Reading a minibinder's interface with VapC, one mutation at a time

A tyrosine on a helix of the target offers a binder both an aromatic ring to lean on and a chance to form hydrogen bonds. It belongs to VapC, a tRNA(fMet)-specific endonuclease from Bacillota, and shares the site with several leucines, a second tyrosine and a scattering of glutamates and lysines.

The target sequence is: MVMLDTNMILRYLLNDNEDMALEAEDIIKKGQVYVTIEIIAEVVYVLKGVYSVEREKIKECLLIFLKEVTAVEEEVLKLGIETYARHNLDFPDCILYAYNKIKGYEIKTFDKKLLKLLNQTS

The starting design is this 87-residue minibinder: FDADNGLARAHAQSINLQHKLGIKSPEGYEAFEREFLRLFREELEELAAEAAEEAGDDSEEGRRRMRRDHIVQREALRRAKAKILAQ

Predicted complex (target, then binder):
Amino acid sequence: MVMLDTNMILRYLLNDNEDMALEAEDIIKKGQVYVTIEIIAEVVYVLKGVYSVEREKIKECLLIFLKEVTAVEEEVLKLGIETYARHNLDFPDCILYAYNKIKGYEIKTFDKKLLKLLNQTS
Amino acid sequence: FDADNGLARAHAQSINLQHKLGIKSPEGYEAFEREFLRLFREELEELAAEAAEEAGDDSEEGRRRMRRDHIVQREALRRAKAKILAQ
Repeated sequence: MVMLDTNMILRYLLNDNEDMALEAEDIIKKGQVYVTIEIIAEVVYVLKGVYSVEREKIKECLLIFLKEVTAVEEEVLKLGIETYARHNLDFPDCILYAYNKIKGYEIKTFDKKLLKLLNQTS
Repeated sequence: FDADNGLARAHAQSINLQHKLGIKSPEGYEAFEREFLRLFREELEELAAEAAEEAGDDSEEGRRRMRRDHIVQREALRRAKAKILAQ
């Protein structure tokens, strides 16, 4: 049972360092590889901040990547990624929204954009 | 074409290549991604068929399994990169 950190995921996906990408590939292809919401949040931050990737393209890449690994809280993570692509919210706020919709947690926040989204009729 | 797993790397490598090439317009970005993914799928189909035949399972199931193979995908990506950079 193996967890990947952010750097391993980025090298695997981007292949901007061939030796490191091969190491990550060897780990992923053996299976039983896990990722967490916190790690995916860092990947989102890098793709957006360093590579200036549009939110829709980040969603497309990561939803497909999640088919290669096992995500902790997969349903929450997927909805968070989808929310990130549709709304101008920071990724952690998208995850809070996803916990509300998937797990029914009440979300307490001072963020007006998040409050607006939480109060919309589904 | 059911082998979605390899497309994550194809999307991400397109992003990295476009970043290195300095593509900045939405139209240029979309055109590059479309062509790179087209080349990747073409190479993957060819390489998966060859790998399935070498493995003694040249059936649709055997080819589908090879399209998911990480080594086959890596070679398909390498060939797609070489071709698009030559354009």

The binder lays its first helix along a largely hydrophobic stretch of VapC that includes Leu13, Leu14, Ile64 and Phe65. Its second helix passes the target's Lys57, and its fourth meets Glu25 and that helical tyrosine, Tyr12. Each step makes one mutation in the parent sequence, meaning the best design so far, and is judged against it. All structures and effects here are computed predictions about the interface, not measurements.

The first step changes arginine 9 to phenylalanine in the binder's first helix, and the result is a large predicted loss. Arg9 hydrogen-bonds to the target's Tyr12, rests against Tyr12 and Leu13, and forms a salt bridge with Glu25. Phenylalanine can supply neither polar interaction, which may be the cause, but the variant cannot be placed reliably on VapC.

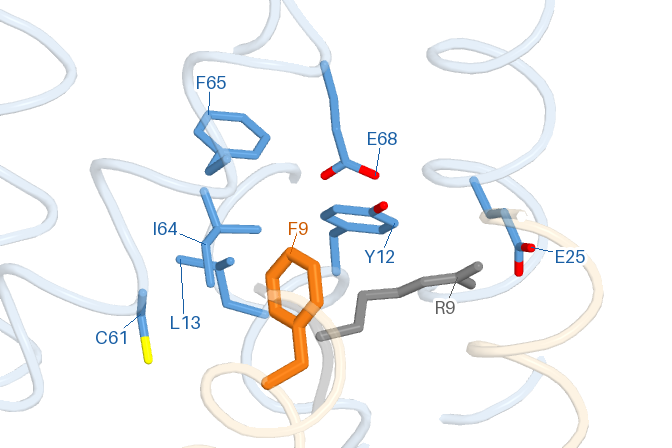
Arginine 9 to phenylalanine, with the old side chain in gray, the new one in orange, and target residues including Tyr12, Leu13 and Glu25 in blue. These views use one predicted model apiece and draw its polar contacts as dashes; the text goes by what most predictions agree on, which may be fewer bonds.

Changing asparagine 5 to glutamate, in the loop before the first helix, is computed to be strongly unfavorable. Asn5 lies against the target's Glu68. The mutant has no dependable bound structure, so repulsion between the two carboxylates is only a plausible explanation.

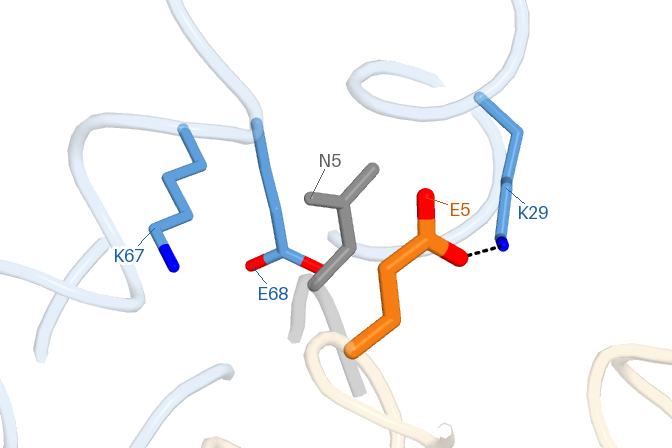
Asparagine 5 to glutamate, near the target's Lys29, Lys67 and Glu68.

Mutating arginine 9 to histidine brings a large predicted loss. Histidine can form hydrogen bonds, but it is shorter than arginine and mostly uncharged, so it is probably a poor partner for the target's Glu25. Again the prediction settles on no convincing complex, and the starting design remains the parent sequence.

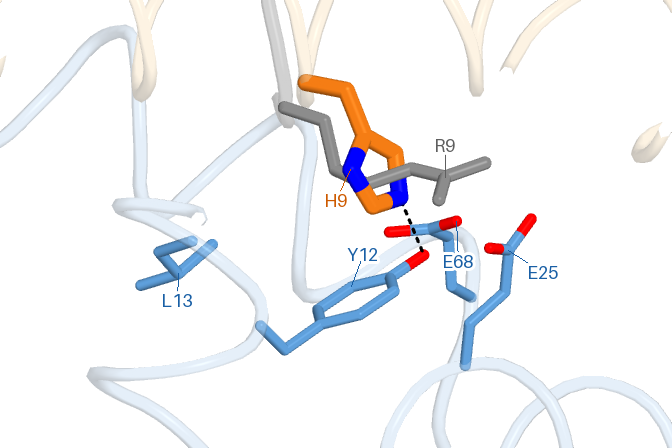
Arginine 9 to histidine, with the target's Tyr12, Leu13, Glu25 and Glu68.

In the second helix, changing tyrosine 29 to arginine gives a large predicted gain. Tyr29 rests on the target's Lys57, whereas Arg29 hydrogen-bonds to the backbone of the target's Tyr51 and Ser52. Backbone carbonyls are often available where a helix gives way to a loop, and a long hydrogen-bond donor seems well suited to reach them. Although the binder's His11 eases away from the target's Cys61, this variant becomes the parent sequence.

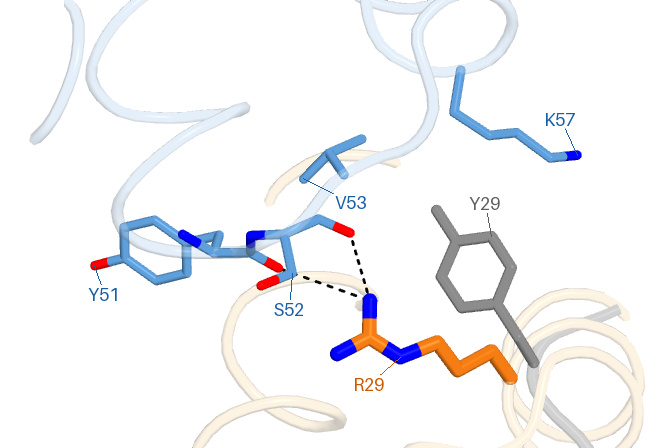
Tyrosine 29 to arginine, beside the target's Tyr51, Ser52, Val53 and Lys57.

The next step takes histidine 70 to arginine in the fourth helix and is computed to be highly unfavorable. In the parent sequence, His70 hydrogen-bonds to the target's Tyr12 and Glu68 and nestles against Tyr12, Glu25 and Lys29. Arginine keeps the hydrogen bond to Tyr12 and makes a salt bridge with Glu68, but no longer packs against the tyrosine. That packing may be worth more than the added charge pair.

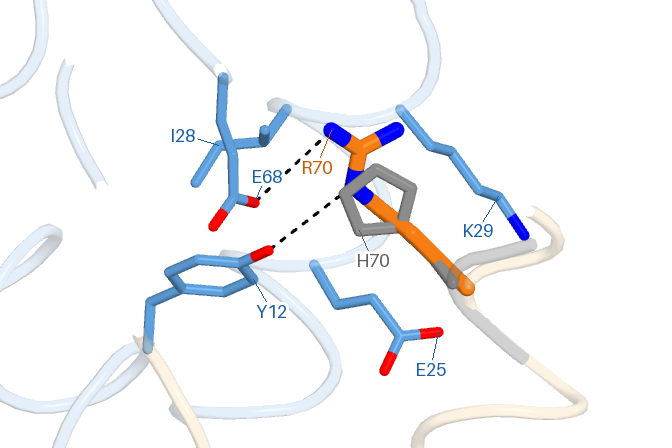
Histidine 70 to arginine, among the target's Tyr12, Glu25, Lys29 and Glu68.

Switching glutamate 33 to lysine in the second helix produces a large predicted loss. Glu33 lies along the target's Lys57 and forms a salt bridge with it, while Lys33 puts two positive charges close together. Hydrogen bonds also disappear from the binder's Arg9, Arg29 and His70 to the target's Tyr12, Tyr51 and Glu68, respectively. The repulsion appears to unsettle the wider interface.

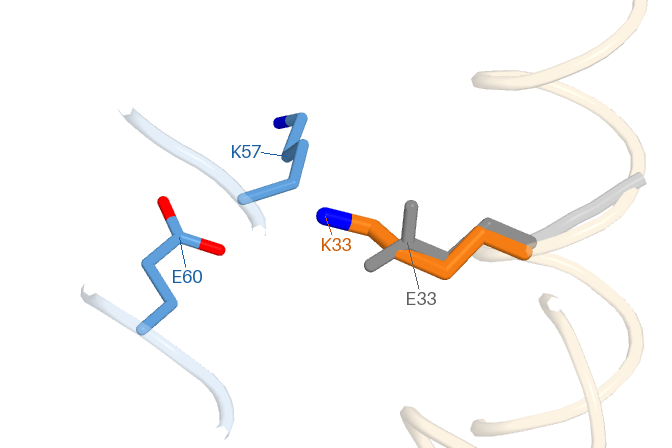
Glutamate 33 to lysine, with the target's Lys57 and Glu60.

Back in the first helix, asparagine 16 to serine is computed to be strongly unfavorable. Both side chains touch the target's Leu14, and the binder's His11 even regains its contact with the target's Cys61. The contacts do not explain this result.

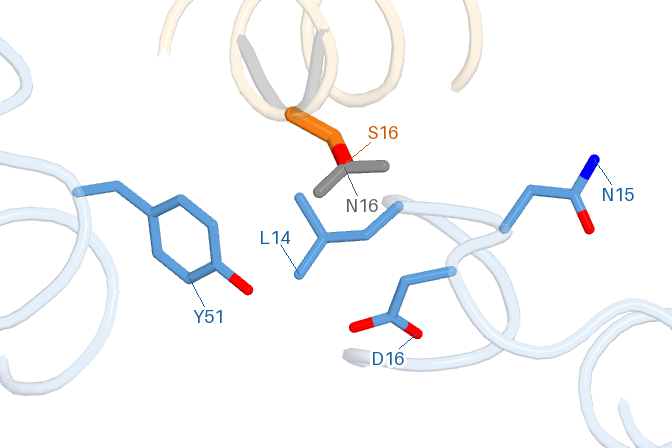
Asparagine 16 to serine, near the target's Leu14, Asn15, Asp16 and Tyr51.

One position earlier, changing isoleucine 15 to valine leads to a predicted loss. Valine meets the same target residues, Tyr51 and Val53. Being one carbon smaller, it probably fills the space between them less completely.

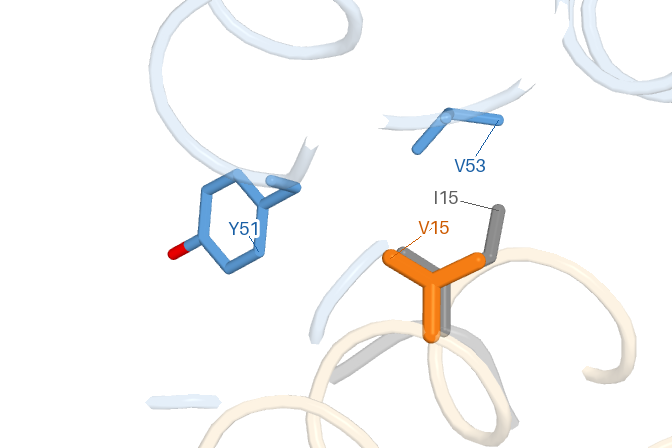
Isoleucine 15 to valine, beside the target's Tyr51 and Val53.

Taking isoleucine 15 to leucine instead results in a large predicted loss. Leucine still touches the target's Val53 but lets go of Tyr51, and the binder's Arg29 loses its hydrogen bond to that tyrosine's backbone. Isoleucine and valine both branch next to the main chain, while leucine branches farther out, so shape seems to count for more than size here.

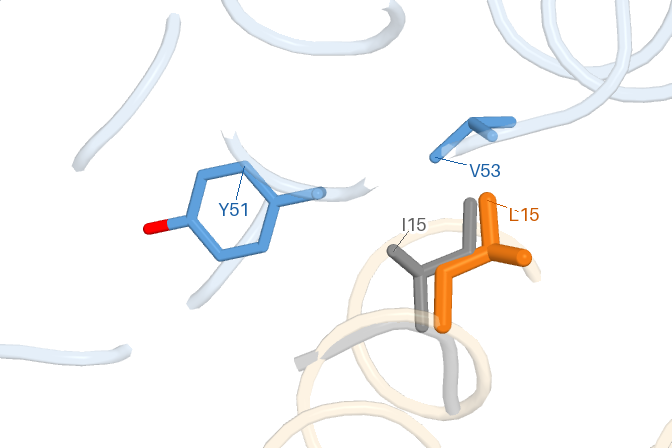
Isoleucine 15 to leucine, beside the target's Tyr51 and Val53.

Mutating arginine 74 to leucine in the fourth helix is computed to be very unfavorable. Arg74 lies against the target's Leu22 and Glu25 and pairs its charge with the glutamate. With leucine there is no trustworthy bound arrangement to inspect. Together with the results at binder position 9, this suggests that the target's Glu25 needs its positive partners.

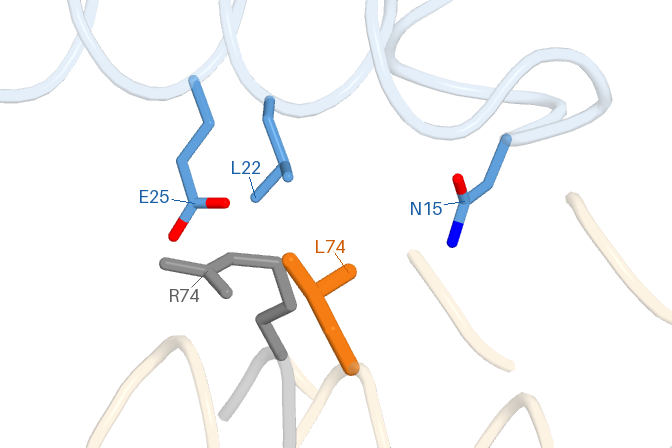
Arginine 74 to leucine, with the target's Asn15, Leu22 and Glu25.

Changing histidine 11 to isoleucine in the first helix is computed to be favorable. His11 only grazes the target's Glu60, Cys61 and Ile64, while Ile11 settles against Lys57, Glu60 and Cys61. A nonpolar side chain probably fits better against the cysteine and the carbon stems of its charged neighbors. Elsewhere, the binder's Glu33 is no longer close to the like charge of the target's Glu60, though Arg9 loses its hydrogen bond to the target's Tyr12, and Gln13 its contact with the target's Leu14. Ile11 joins Arg29 in the parent sequence.

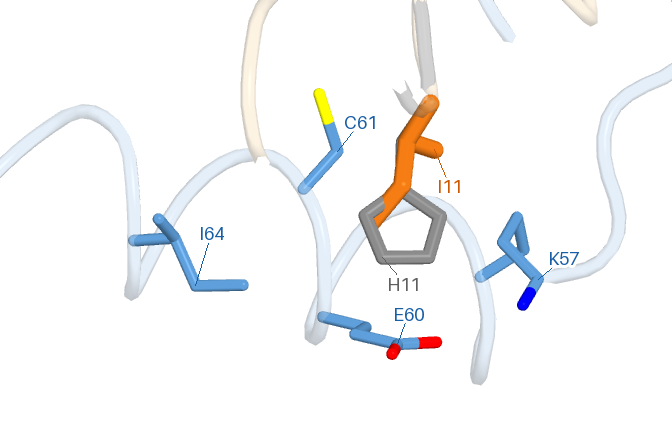
Histidine 11 to isoleucine, among the target's Lys57, Glu60, Cys61 and Ile64.

Next door, mutating alanine 12 to lysine causes a large predicted loss. The methyl group of Ala12 tucks against the target's Leu13 and Leu14. A long, charged side chain is unlikely to be accommodated there, although the modelled complex is too uncertain to show what happens.

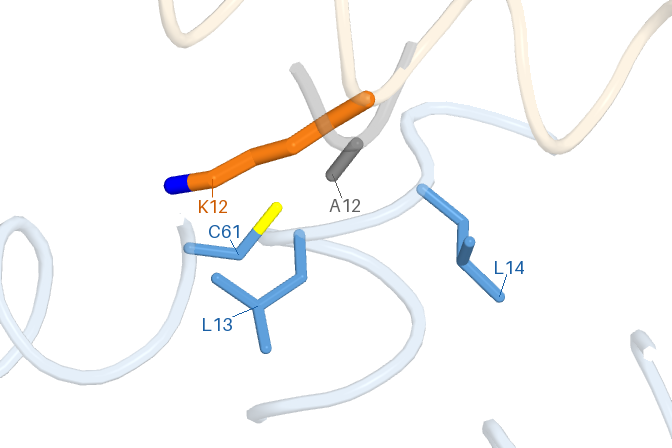
Alanine 12 to lysine, with the target's Leu13, Leu14 and Cys61.

Farther along the first helix, histidine 19 to asparagine is computed to be unfavorable. His19 leans on the target's Tyr51, and asparagine trades that packing for a hydrogen bond to the tyrosine's backbone. The binder's Ile11, Ile15 and Asn16 also lose contact with the target's Lys57, Tyr51 and Leu14, respectively. The binder's Gln13 returns to Leu14, but this and the new bond apparently fail to compensate.

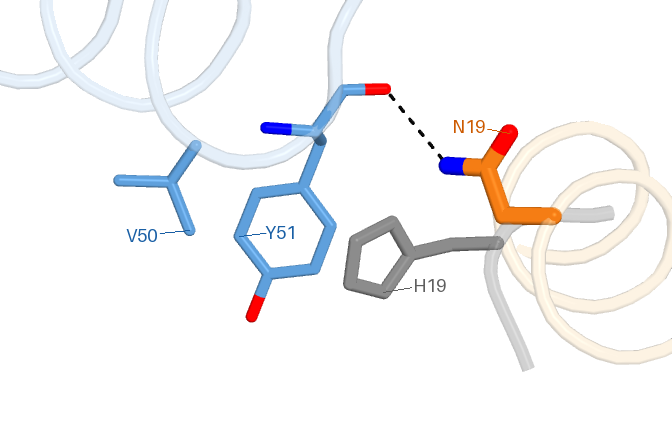
Histidine 19 to asparagine, near the target's Val50 and Tyr51.

Changing histidine 70 to phenylalanine leaves the prediction about level. Phenylalanine gives up the hydrogen bonds to the target's Tyr12 and Glu68, but keeps the packing against Tyr12, Glu25 and Lys29 and adds Ile28. Set beside the arginine variant, this suggests that a ring against Tyr12 is the important feature. The parent sequence keeps His70.

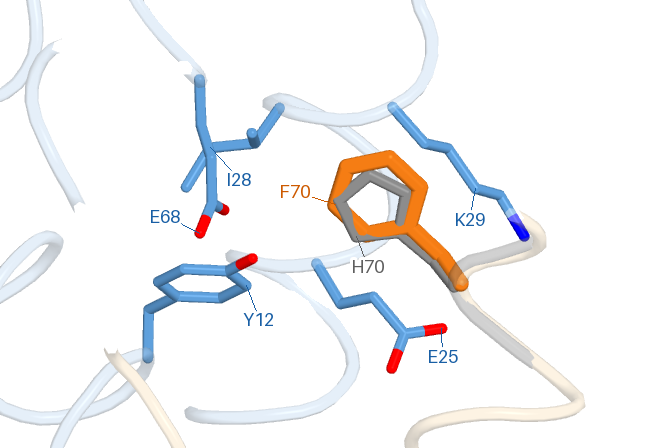
Histidine 70 to phenylalanine, among the target's Tyr12, Glu25, Ile28, Lys29 and Glu68.

The step from alanine 12 to isoleucine comes out as a large predicted loss. Isoleucine keeps the target's Leu13 and Leu14 and also reaches Leu47 and Cys61, and nearby binder residues pick up contacts too. However, the binder's Ile11 and Glu33 stop packing against the target's Lys57, and Arg74 leaves the target's Leu22. The extra bulk may shift how the whole binder sits, so touching more residues locally need not help.

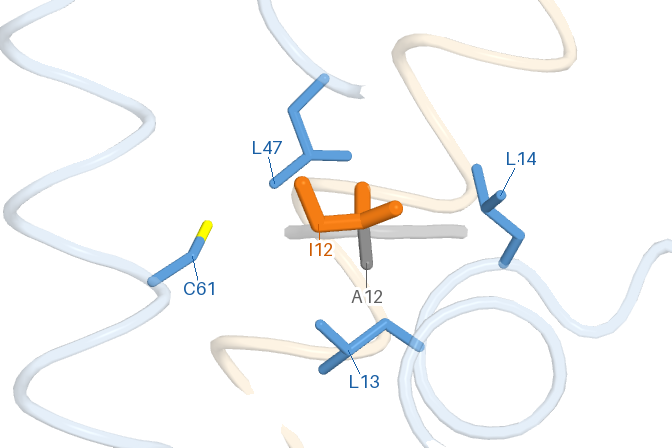
Alanine 12 to isoleucine, with the target's Leu13, Leu14, Leu47 and Cys61.

Mutating arginine 9 to tyrosine is computed to be highly unfavorable. In this parent sequence, Arg9 lacks its hydrogen bond to the target's Tyr12 but still contacts Tyr12 and Leu13 and pairs with Glu25. Like the other rings tried here, tyrosine leaves the binder's placement unresolved, which points to arginine's charge and flexible reach as the likely requirements.

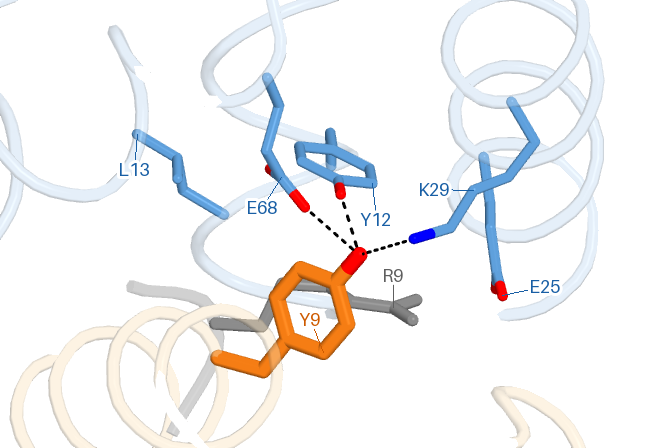
Arginine 9 to tyrosine, near the target's Tyr12, Leu13 and Glu25.

Changing asparagine 16 to serine, now with Ile11 in place, is computed to be roughly neutral. Either residue touches the target's Leu14, and with serine the binder's Gln13 does too. The same mutation is a large predicted loss alongside His11, so an effect seen in one sequence may not transfer to another. Asn16 stays.

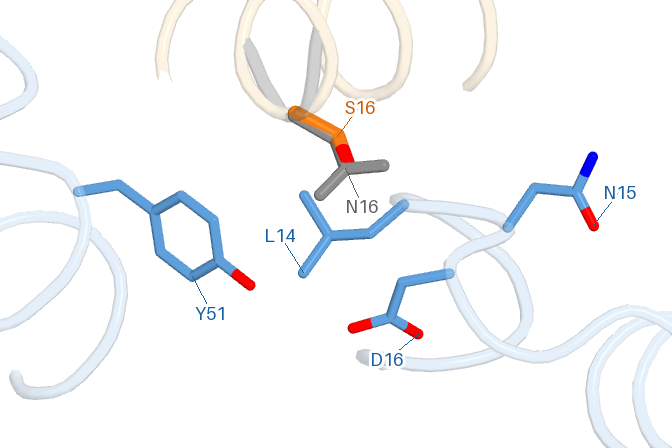
Asparagine 16 to serine, with the target's Leu14, Asn15, Asp16 and Tyr51.

Swapping arginine 29 to lysine yields essentially no predicted change. In the current parent sequence, Arg29 hydrogen-bonds to the backbone of the target's Ser52, and lysine does the same. Either long, positive donor seems to serve, and Arg29 is retained.

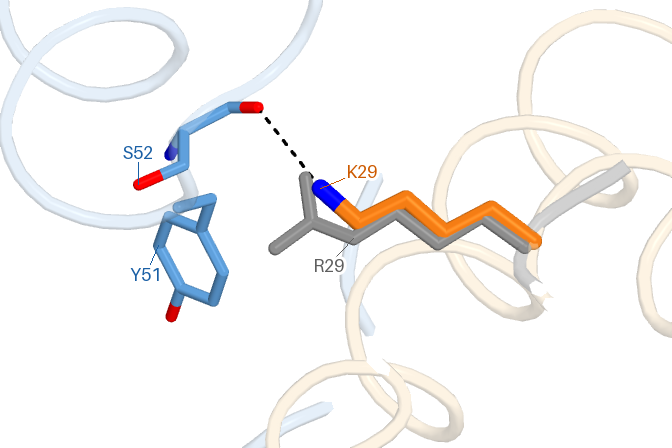
Arginine 29 to lysine, beside the target's Tyr51 and Ser52.

The best design of the series carries tyrosine 29 to arginine and histidine 11 to isoleucine. It shows a large predicted gain over the start, and its interface is modelled with confidence.

Its sequence is: FDADNGLARAIAQSINLQHKLGIKSPEGREAFEREFLRLFREELEELAAEAAEEAGDDSEEGRRRMRRDHIVQREALRRAKAKILAQ

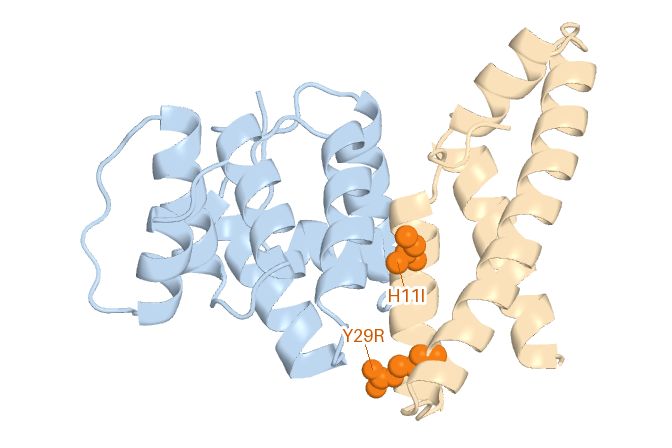
The whole final complex, with the target in pale blue, the binder in pale orange, and the changed side chains, Ile11 and Arg29, as orange spheres.

Against VapC, the predictions favor a closely fitted first helix. On the binder, that means a nonpolar isoleucine at 11 against the target's Cys61 and a small alanine at 12 against the target's Leu13 and Leu14. It also means isoleucine at 15 and histidine at 19 around the target's Tyr51. Bulk at 12, valine or especially leucine at 15, and asparagine at 19 are best avoided. At 16, asparagine is the safer choice, since serine's effect depends on the surrounding sequence.

Around that helix, the predictions favor complementary charges and well-placed donors: arginines at binder positions 9 and 74 for the target's Glu25, glutamate at 33 for the target's Lys57, and arginine or lysine at 29 for the backbone of the target's Ser52. They disfavor rings at 9, leucine at 74, and like charges brought together by glutamate at 5 or lysine at 33. At binder position 70 they prefer a ring over arginine, with either histidine or phenylalanine resting against the target's Tyr12.